Researcher: Ribosomal silencing factor RsfS from Bacteroidota poses a mixed chemical problem: an antibody must cover aromatic and aliphatic side chains on strands and helices while accommodating the charges around them.

The target is: MVKTVKDPLVSKLTKALKSKKAQNILVLDMRETGQNVCDFFIICHGTSGVQAQGIAENSIRELRKEEGFKPIQVEGLANAEWILVDYGNVVAHIFREDMREFFRLEDLWADAKITTV

The starting antibody Fv is: VH: EVQLLESGGGLVQPGGSLRLSCAASGFDIRLYYMSWVRQAPGKGLEWVSSIIKRPLPTYYADSVKGRFTISRDNSKNTLYLQMNSLRAEDTAVYYCARFGVHKSGSPEYQPVWGQGTTVTVSS VL: QAVLTQPASLSASPGASASLTCTLRSGISVGNREIYWYQQKPGSPPQYLLRYKSDSDKQQGSGVPSRFSGSKDASANAGILLISGLQSEDEADYYCMIYTNGGGVFGGGTKLTVL

Modeller: Every structure and binding outcome here is a computational prediction, and none comes from an assay. Numbering runs sequentially along each chain, without an antibody scheme.

Researcher: Light-chain Gly102, in CDR-L3, shares a backbone hydrogen bond with target Leu108. Weaker or stronger: the binder with p.Gly102Lys?

Modeller: Far weaker, by prediction, so the starting design remains the current lead. No reliable binding arrangement emerges. A long, charged side chain may fit poorly here, but there are no contacts to confirm that.

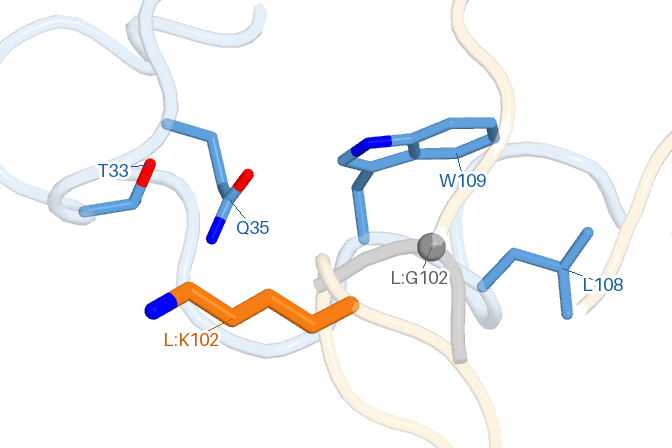
Light-chain p.Gly102Lys is overlaid on the earlier pose near target Leu108 and Trp109, with the old residue gray, the new orange and the target blue. Here and below, any dashes link polar atoms that lie close in one sampled model; only those that persist from model to model count as bonds in the text.

Researcher: Heavy-chain Arg54, in CDR-H2, forms a salt bridge with target Glu75. Heavy-chain His102, in CDR-H3, rests against target Phe102 and hydrogen-bonds to its backbone. Would you expect p.Arg54Ser + p.His102Gly to loosen the binder's hold?

Modeller: No, the predicted hold tightens, and both mutations enter the current lead. Ser54 only grazes target Glu75 and Leu84, while Gly102 bonds backbone to backbone with target Phe102. Smaller residues may let the loops settle better, though neither mutation can be credited alone.

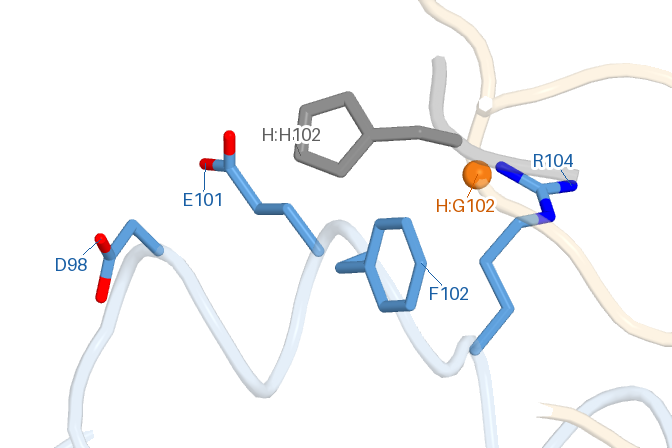
Heavy-chain p.His102Gly is shown with target Glu101, Phe102 and Arg104.

Researcher: Light-chain Thr100, in CDR-L3, makes a backbone hydrogen bond with target Ala110. Does the p.Thr100Arg variant enhance binding?

Modeller: Yes, it enhances computed binding and is carried forward. Arg100 trades that bond for a salt bridge with target Asp111, suggesting that this acidic loop residue welcomes a side chain able to reach it.

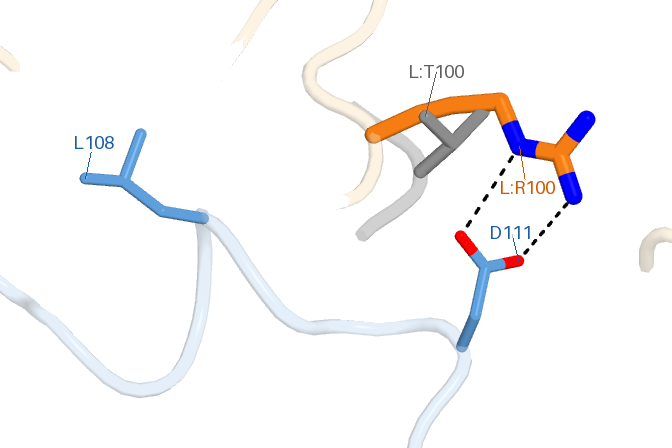
Light-chain p.Thr100Arg is shown with target Leu108 and Asp111.

Researcher: Light-chain Glu34, in CDR-L1, pairs with target Arg104 but also lies against the negatively charged target Asp107. Is the interaction likely to be reinforced by p.Glu34Ile?

Modeller: Yes, it is predicted to be reinforced, and this becomes the current lead. Ile34 still contacts target Asp107. Removing the repulsion between two carboxylates probably outweighs losing the salt bridge.

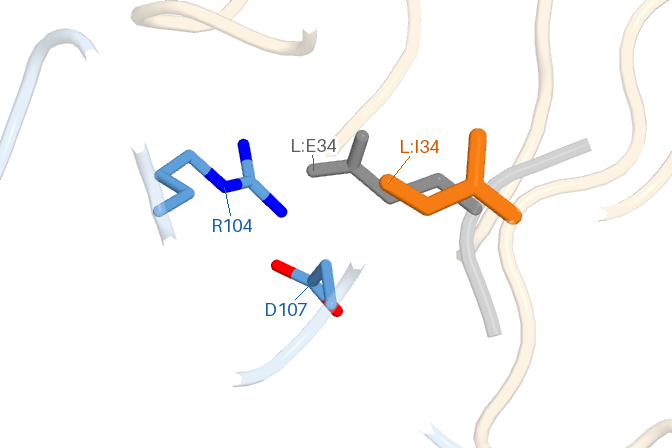
Light-chain p.Glu34Ile is shown with target Arg104 and Asp107.

Researcher: Heavy-chain Pro57, in CDR-H2, touches target Val37. So if I introduce p.Pro57Leu, does binding go down?

Modeller: No, predicted binding goes up, and the mutation is kept. Leu57 nestles against target Phe41, Trp82, Leu84, His93 and Trp109, while neighboring CDR-H2 contacts rearrange. Leucine's longer, branched side chain plausibly shields more of this largely hydrophobic patch from water.

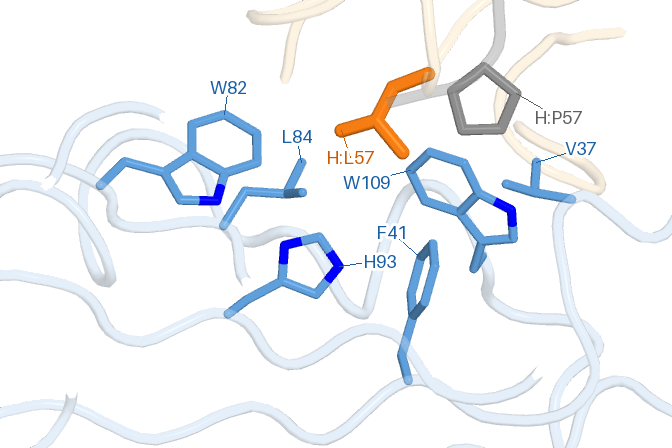
Heavy-chain p.Pro57Leu is shown with target Val37, Phe41, Trp82, Leu84, His93 and Trp109.

Researcher: In CDR-L3, light-chain Asn101 hydrogen-bonds to target Thr33 and touches Gln35, while light-chain Gly102 bonds to target Leu108. Does p.Asn101Phe + p.Gly102Ile weaken the interaction?

Modeller: Yes, it weakens the modelled interaction, so the current lead stands. Phe101 contacts target Thr33, Gln35, Trp109 and Asp111 and bonds to the Leu108 backbone; Ile102 meets target Trp109. Added bulk or the lost bonds to target Thr33 may be responsible, but the two mutations cannot be separated.

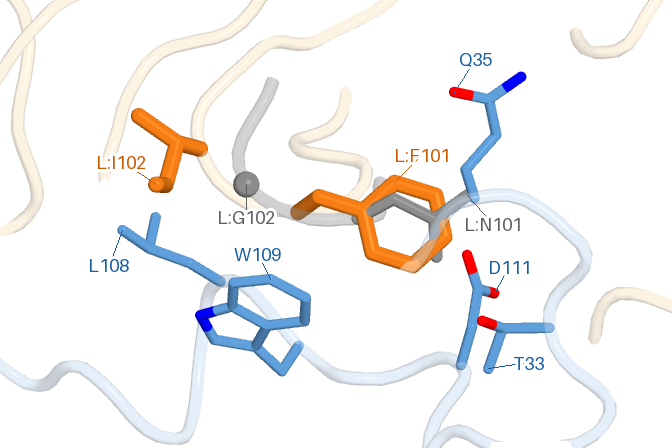
Light-chain p.Asn101Phe + p.Gly102Ile is shown with target Thr33, Gln35, Leu108 and Trp109.

Researcher: Take light-chain Asn101 alone, with its bonds to target Thr33. Weaker or stronger: the binder with p.Asn101Ser?

Modeller: Neither, as predicted, so asparagine stays. Ser101 hydrogen-bonds to target Thr33 and Asn36, so its small hydroxyl seems to do comparable polar work.

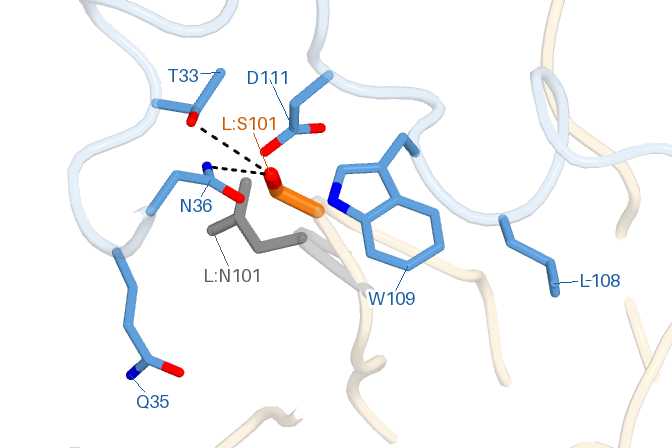
Light-chain p.Asn101Ser is shown with target Thr33, Gln35 and Asn36.

Researcher: Light-chain Arg100 has its salt bridge with target Asp111. Would you expect p.Arg100His to loosen the hold?

Modeller: No, the expected hold is about the same, and arginine stays. His100 lies against target Asp111 and hydrogen-bonds to it. Engaging that carboxylate apparently does not require a salt bridge.

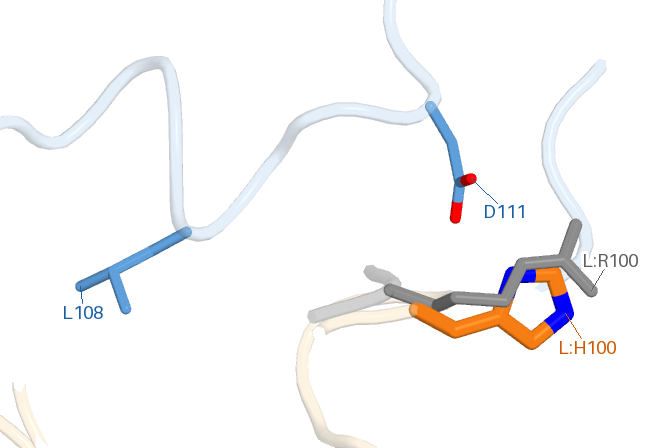
Light-chain p.Arg100His is shown with target Leu108 and Asp111.

Researcher: Light-chain Asn101 still engages target Thr33 and Gln35. Does the p.Asn101Gln variant enhance binding?

Modeller: No, computed binding is essentially unaltered, as is the current lead. Gln101 rests against target Thr33 and Asp111 without the hydrogen bonds. Either the new packing compensates or those bonds contribute little.

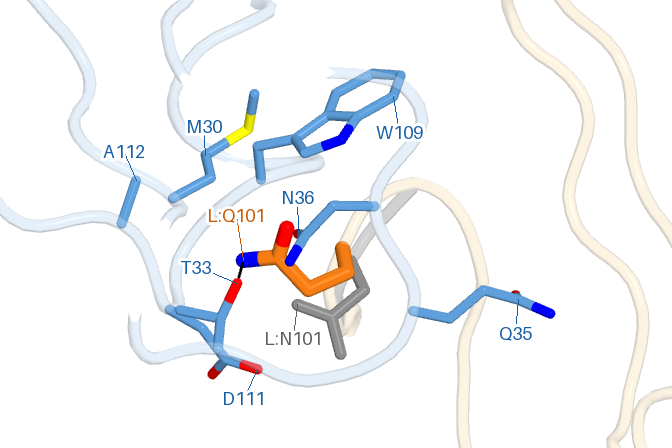
Light-chain p.Asn101Gln is shown with target Thr33, Gln35 and Asp111.

Researcher: Heavy-chain Ile52, in CDR-H2, sits against target Trp82 and Phe103. Is the interaction likely to be reinforced by p.Ile52Val?

Modeller: No, the prediction leaves it much as it is, and isoleucine stays. Val52 reaches both rings, so the extra carbon appears dispensable.

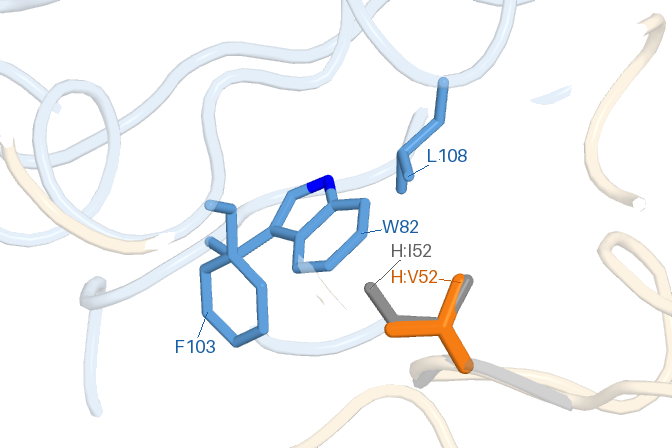
Heavy-chain p.Ile52Val is shown with target Trp82 and Phe103.

Researcher: Light-chain Ile34 contacts target Asp107. So if I introduce p.Ile34Leu, does binding go down?

Modeller: No, modelled binding holds steady, and the current lead is retained. Leu34 makes the same contact, consistent with the absence of negative charge mattering more than the exact branching.

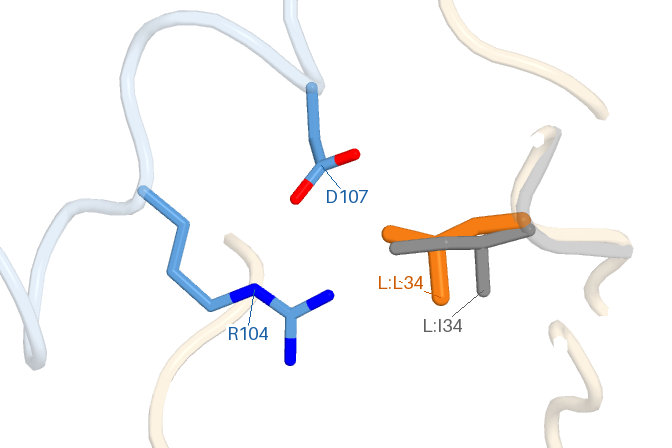
Light-chain p.Ile34Leu is shown with target Arg104 and Asp107.

Researcher: Heavy-chain Tyr32, in CDR-H1, leans on target Phe102. Does p.Tyr32Trp weaken the interaction?

Modeller: No, the predicted interaction is essentially unaffected, and tyrosine stays. Trp32 meets the same target ring, so either aromatic side chain seems sufficient.

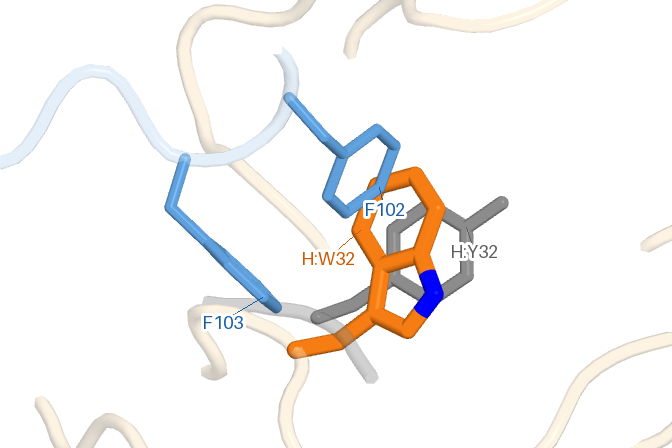
Heavy-chain p.Tyr32Trp is shown with target Phe102 and Phe103.

Researcher: Light-chain Gly102 retains its backbone bond to target Leu108. Weaker or stronger: the binder with p.Gly102Pro?

Modeller: Neither, by prediction, so glycine stays. Proline, lacking an amide hydrogen, loses that bond but touches target Trp109, while light-chain Arg100 gains a backbone bond to target Ala110. Given the lysine and isoleucine variants, compactness may matter more here than glycine itself.

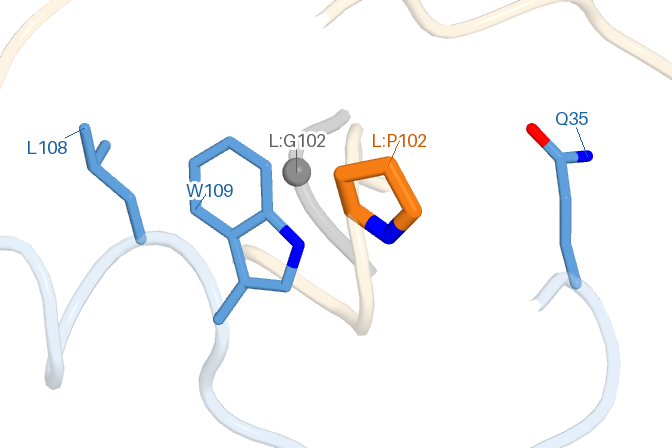
Light-chain p.Gly102Pro is shown with target Gln35, Leu108 and Trp109.

Researcher: Heavy-chain Lys53, in CDR-H2, lies along target Trp82 and Leu84 and hydrogen-bonds to the Trp82 backbone. Would you expect p.Lys53Gly to loosen the hold?

Modeller: Yes, the computed hold loosens, so lysine stays. Gly53 scarcely reaches target Trp82, and several other heavy-chain contacts disappear. Lysine probably contributes both hydrocarbon packing and a hydrogen bond.

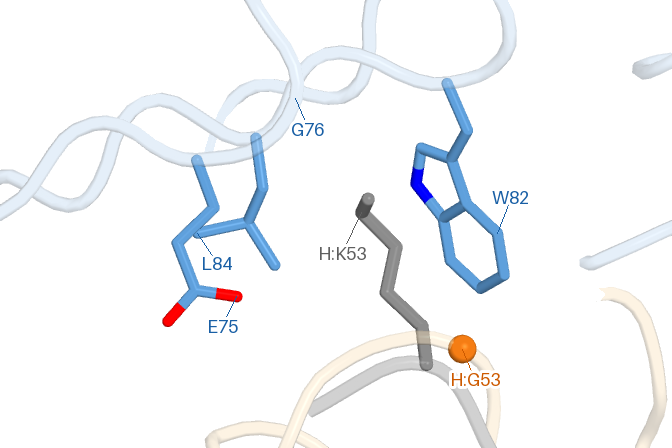
Heavy-chain p.Lys53Gly is shown with target Trp82 and Leu84.

Researcher: Heavy-chain Lys103, in CDR-H3, forms a salt bridge with target Glu101. Does the p.Lys103Val variant enhance binding?

Modeller: No, it reduces predicted binding and is set aside. Val103 merely brushes target Phe102. A short, neutral side chain cannot pair with the helix's glutamate, which likely explains the loss.

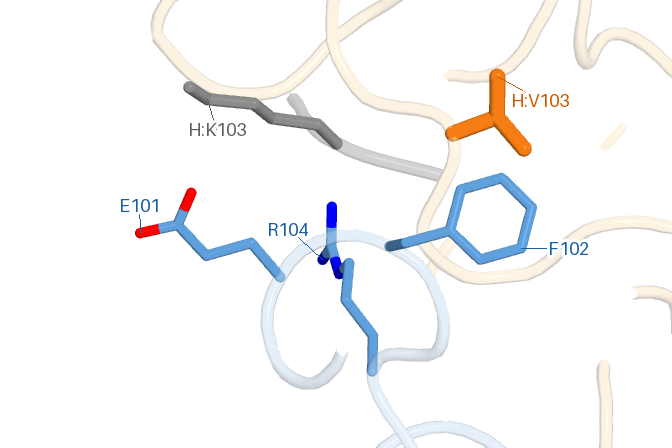
Heavy-chain p.Lys103Val is shown with target Glu101 and Phe102.

Researcher: Heavy-chain Lys53 engages target Trp82 and Leu84, and its CDR-H2 neighbor Leu56 contacts target Val37, Leu84, Asp86 and Val91. Is the interaction likely to be reinforced by p.Lys53Trp + p.Leu56Ala?

Modeller: No, it is predicted to be undermined, and neither mutation is kept. Trp53 preserves the packing but loses the hydrogen bond, while Ala56 hardly reaches target Val37 and Asp86. Either loss, or both, could be responsible.

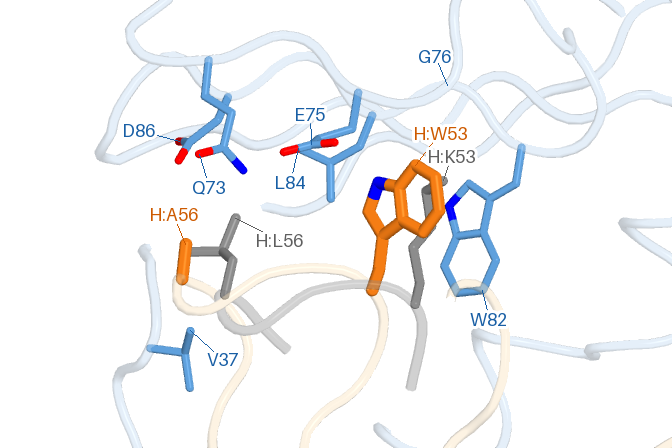
Heavy-chain p.Lys53Trp + p.Leu56Ala is shown with target Val37, Trp82, Leu84 and Asp86.

Researcher: Heavy-chain Gly102 hydrogen-bonds through its backbone to target Phe102 and Arg104. So if I introduce p.Gly102Asp, does binding go down?

Modeller: Yes, modelled binding drops, so glycine stays. Asp102 only skims those residues, and heavy-chain Lys103 loses its bridge to target Glu101. Despite the nearby positive charge, a side chain here may prevent the loop's close approach.

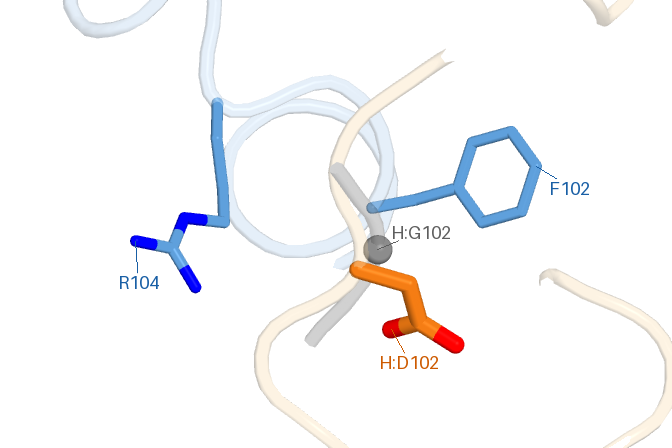
Heavy-chain p.Gly102Asp is shown with target Phe102 and Arg104.

Researcher: Which design comes out best overall?

Modeller: The one combining heavy-chain p.Arg54Ser + p.Pro57Leu + p.His102Gly with light-chain p.Glu34Ile + p.Thr100Arg. It is predicted to bind far better than the start, with a confidently modelled interface.

Its sequence is: VH: EVQLLESGGGLVQPGGSLRLSCAASGFDIRLYYMSWVRQAPGKGLEWVSSIIKSPLLTYYADSVKGRFTISRDNSKNTLYLQMNSLRAEDTAVYYCARFGVGKSGSPEYQPVWGQGTTVTVSS VL: QAVLTQPASLSASPGASASLTCTLRSGISVGNRIIYWYQQKPGSPPQYLLRYKSDSDKQQGSGVPSRFSGSKDASANAGILLISGLQSEDEADYYCMIYRNGGGVFGGGTKLTVL

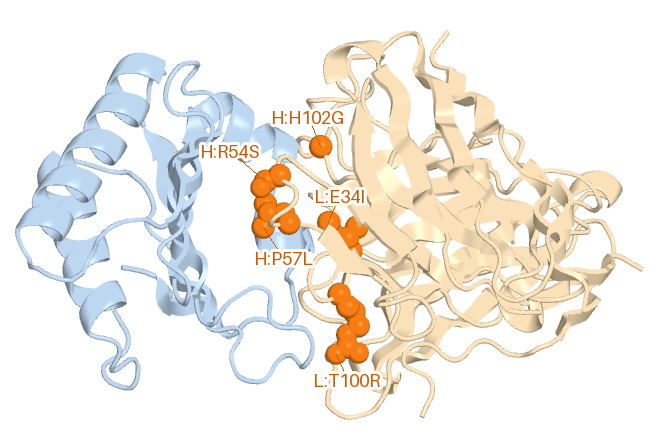
The whole complex shows the target in pale blue and the binder in pale orange, with side chains that differ from the start as orange spheres.

Researcher: What does this target want from a binder?

Modeller: The predictions favor covering the strand surface around target Trp82 and Leu84 with heavy-chain CDR-H2: leucine at 57 and probably 56, isoleucine or valine at 52, and lysine at 53. Around target Glu101 and Phe102, they favor a heavy chain with glycine at 102 and a positive charge at 103, accepting either tyrosine or tryptophan at 32.

On the light chain, they favor a neutral aliphatic residue at 34 beside target Asp107, and arginine or histidine at 100 to engage target Asp111. Light-chain 101 accepts asparagine, serine or glutamine, and 102 accepts glycine or proline.

They argue against placing a carboxylate beside target Asp107, trimming heavy-chain Lys53 or Lys103, putting aspartate at heavy-chain 102, or adding bulk at light-chain 101 and 102 together. Above all, they disfavor lysine at light-chain 102.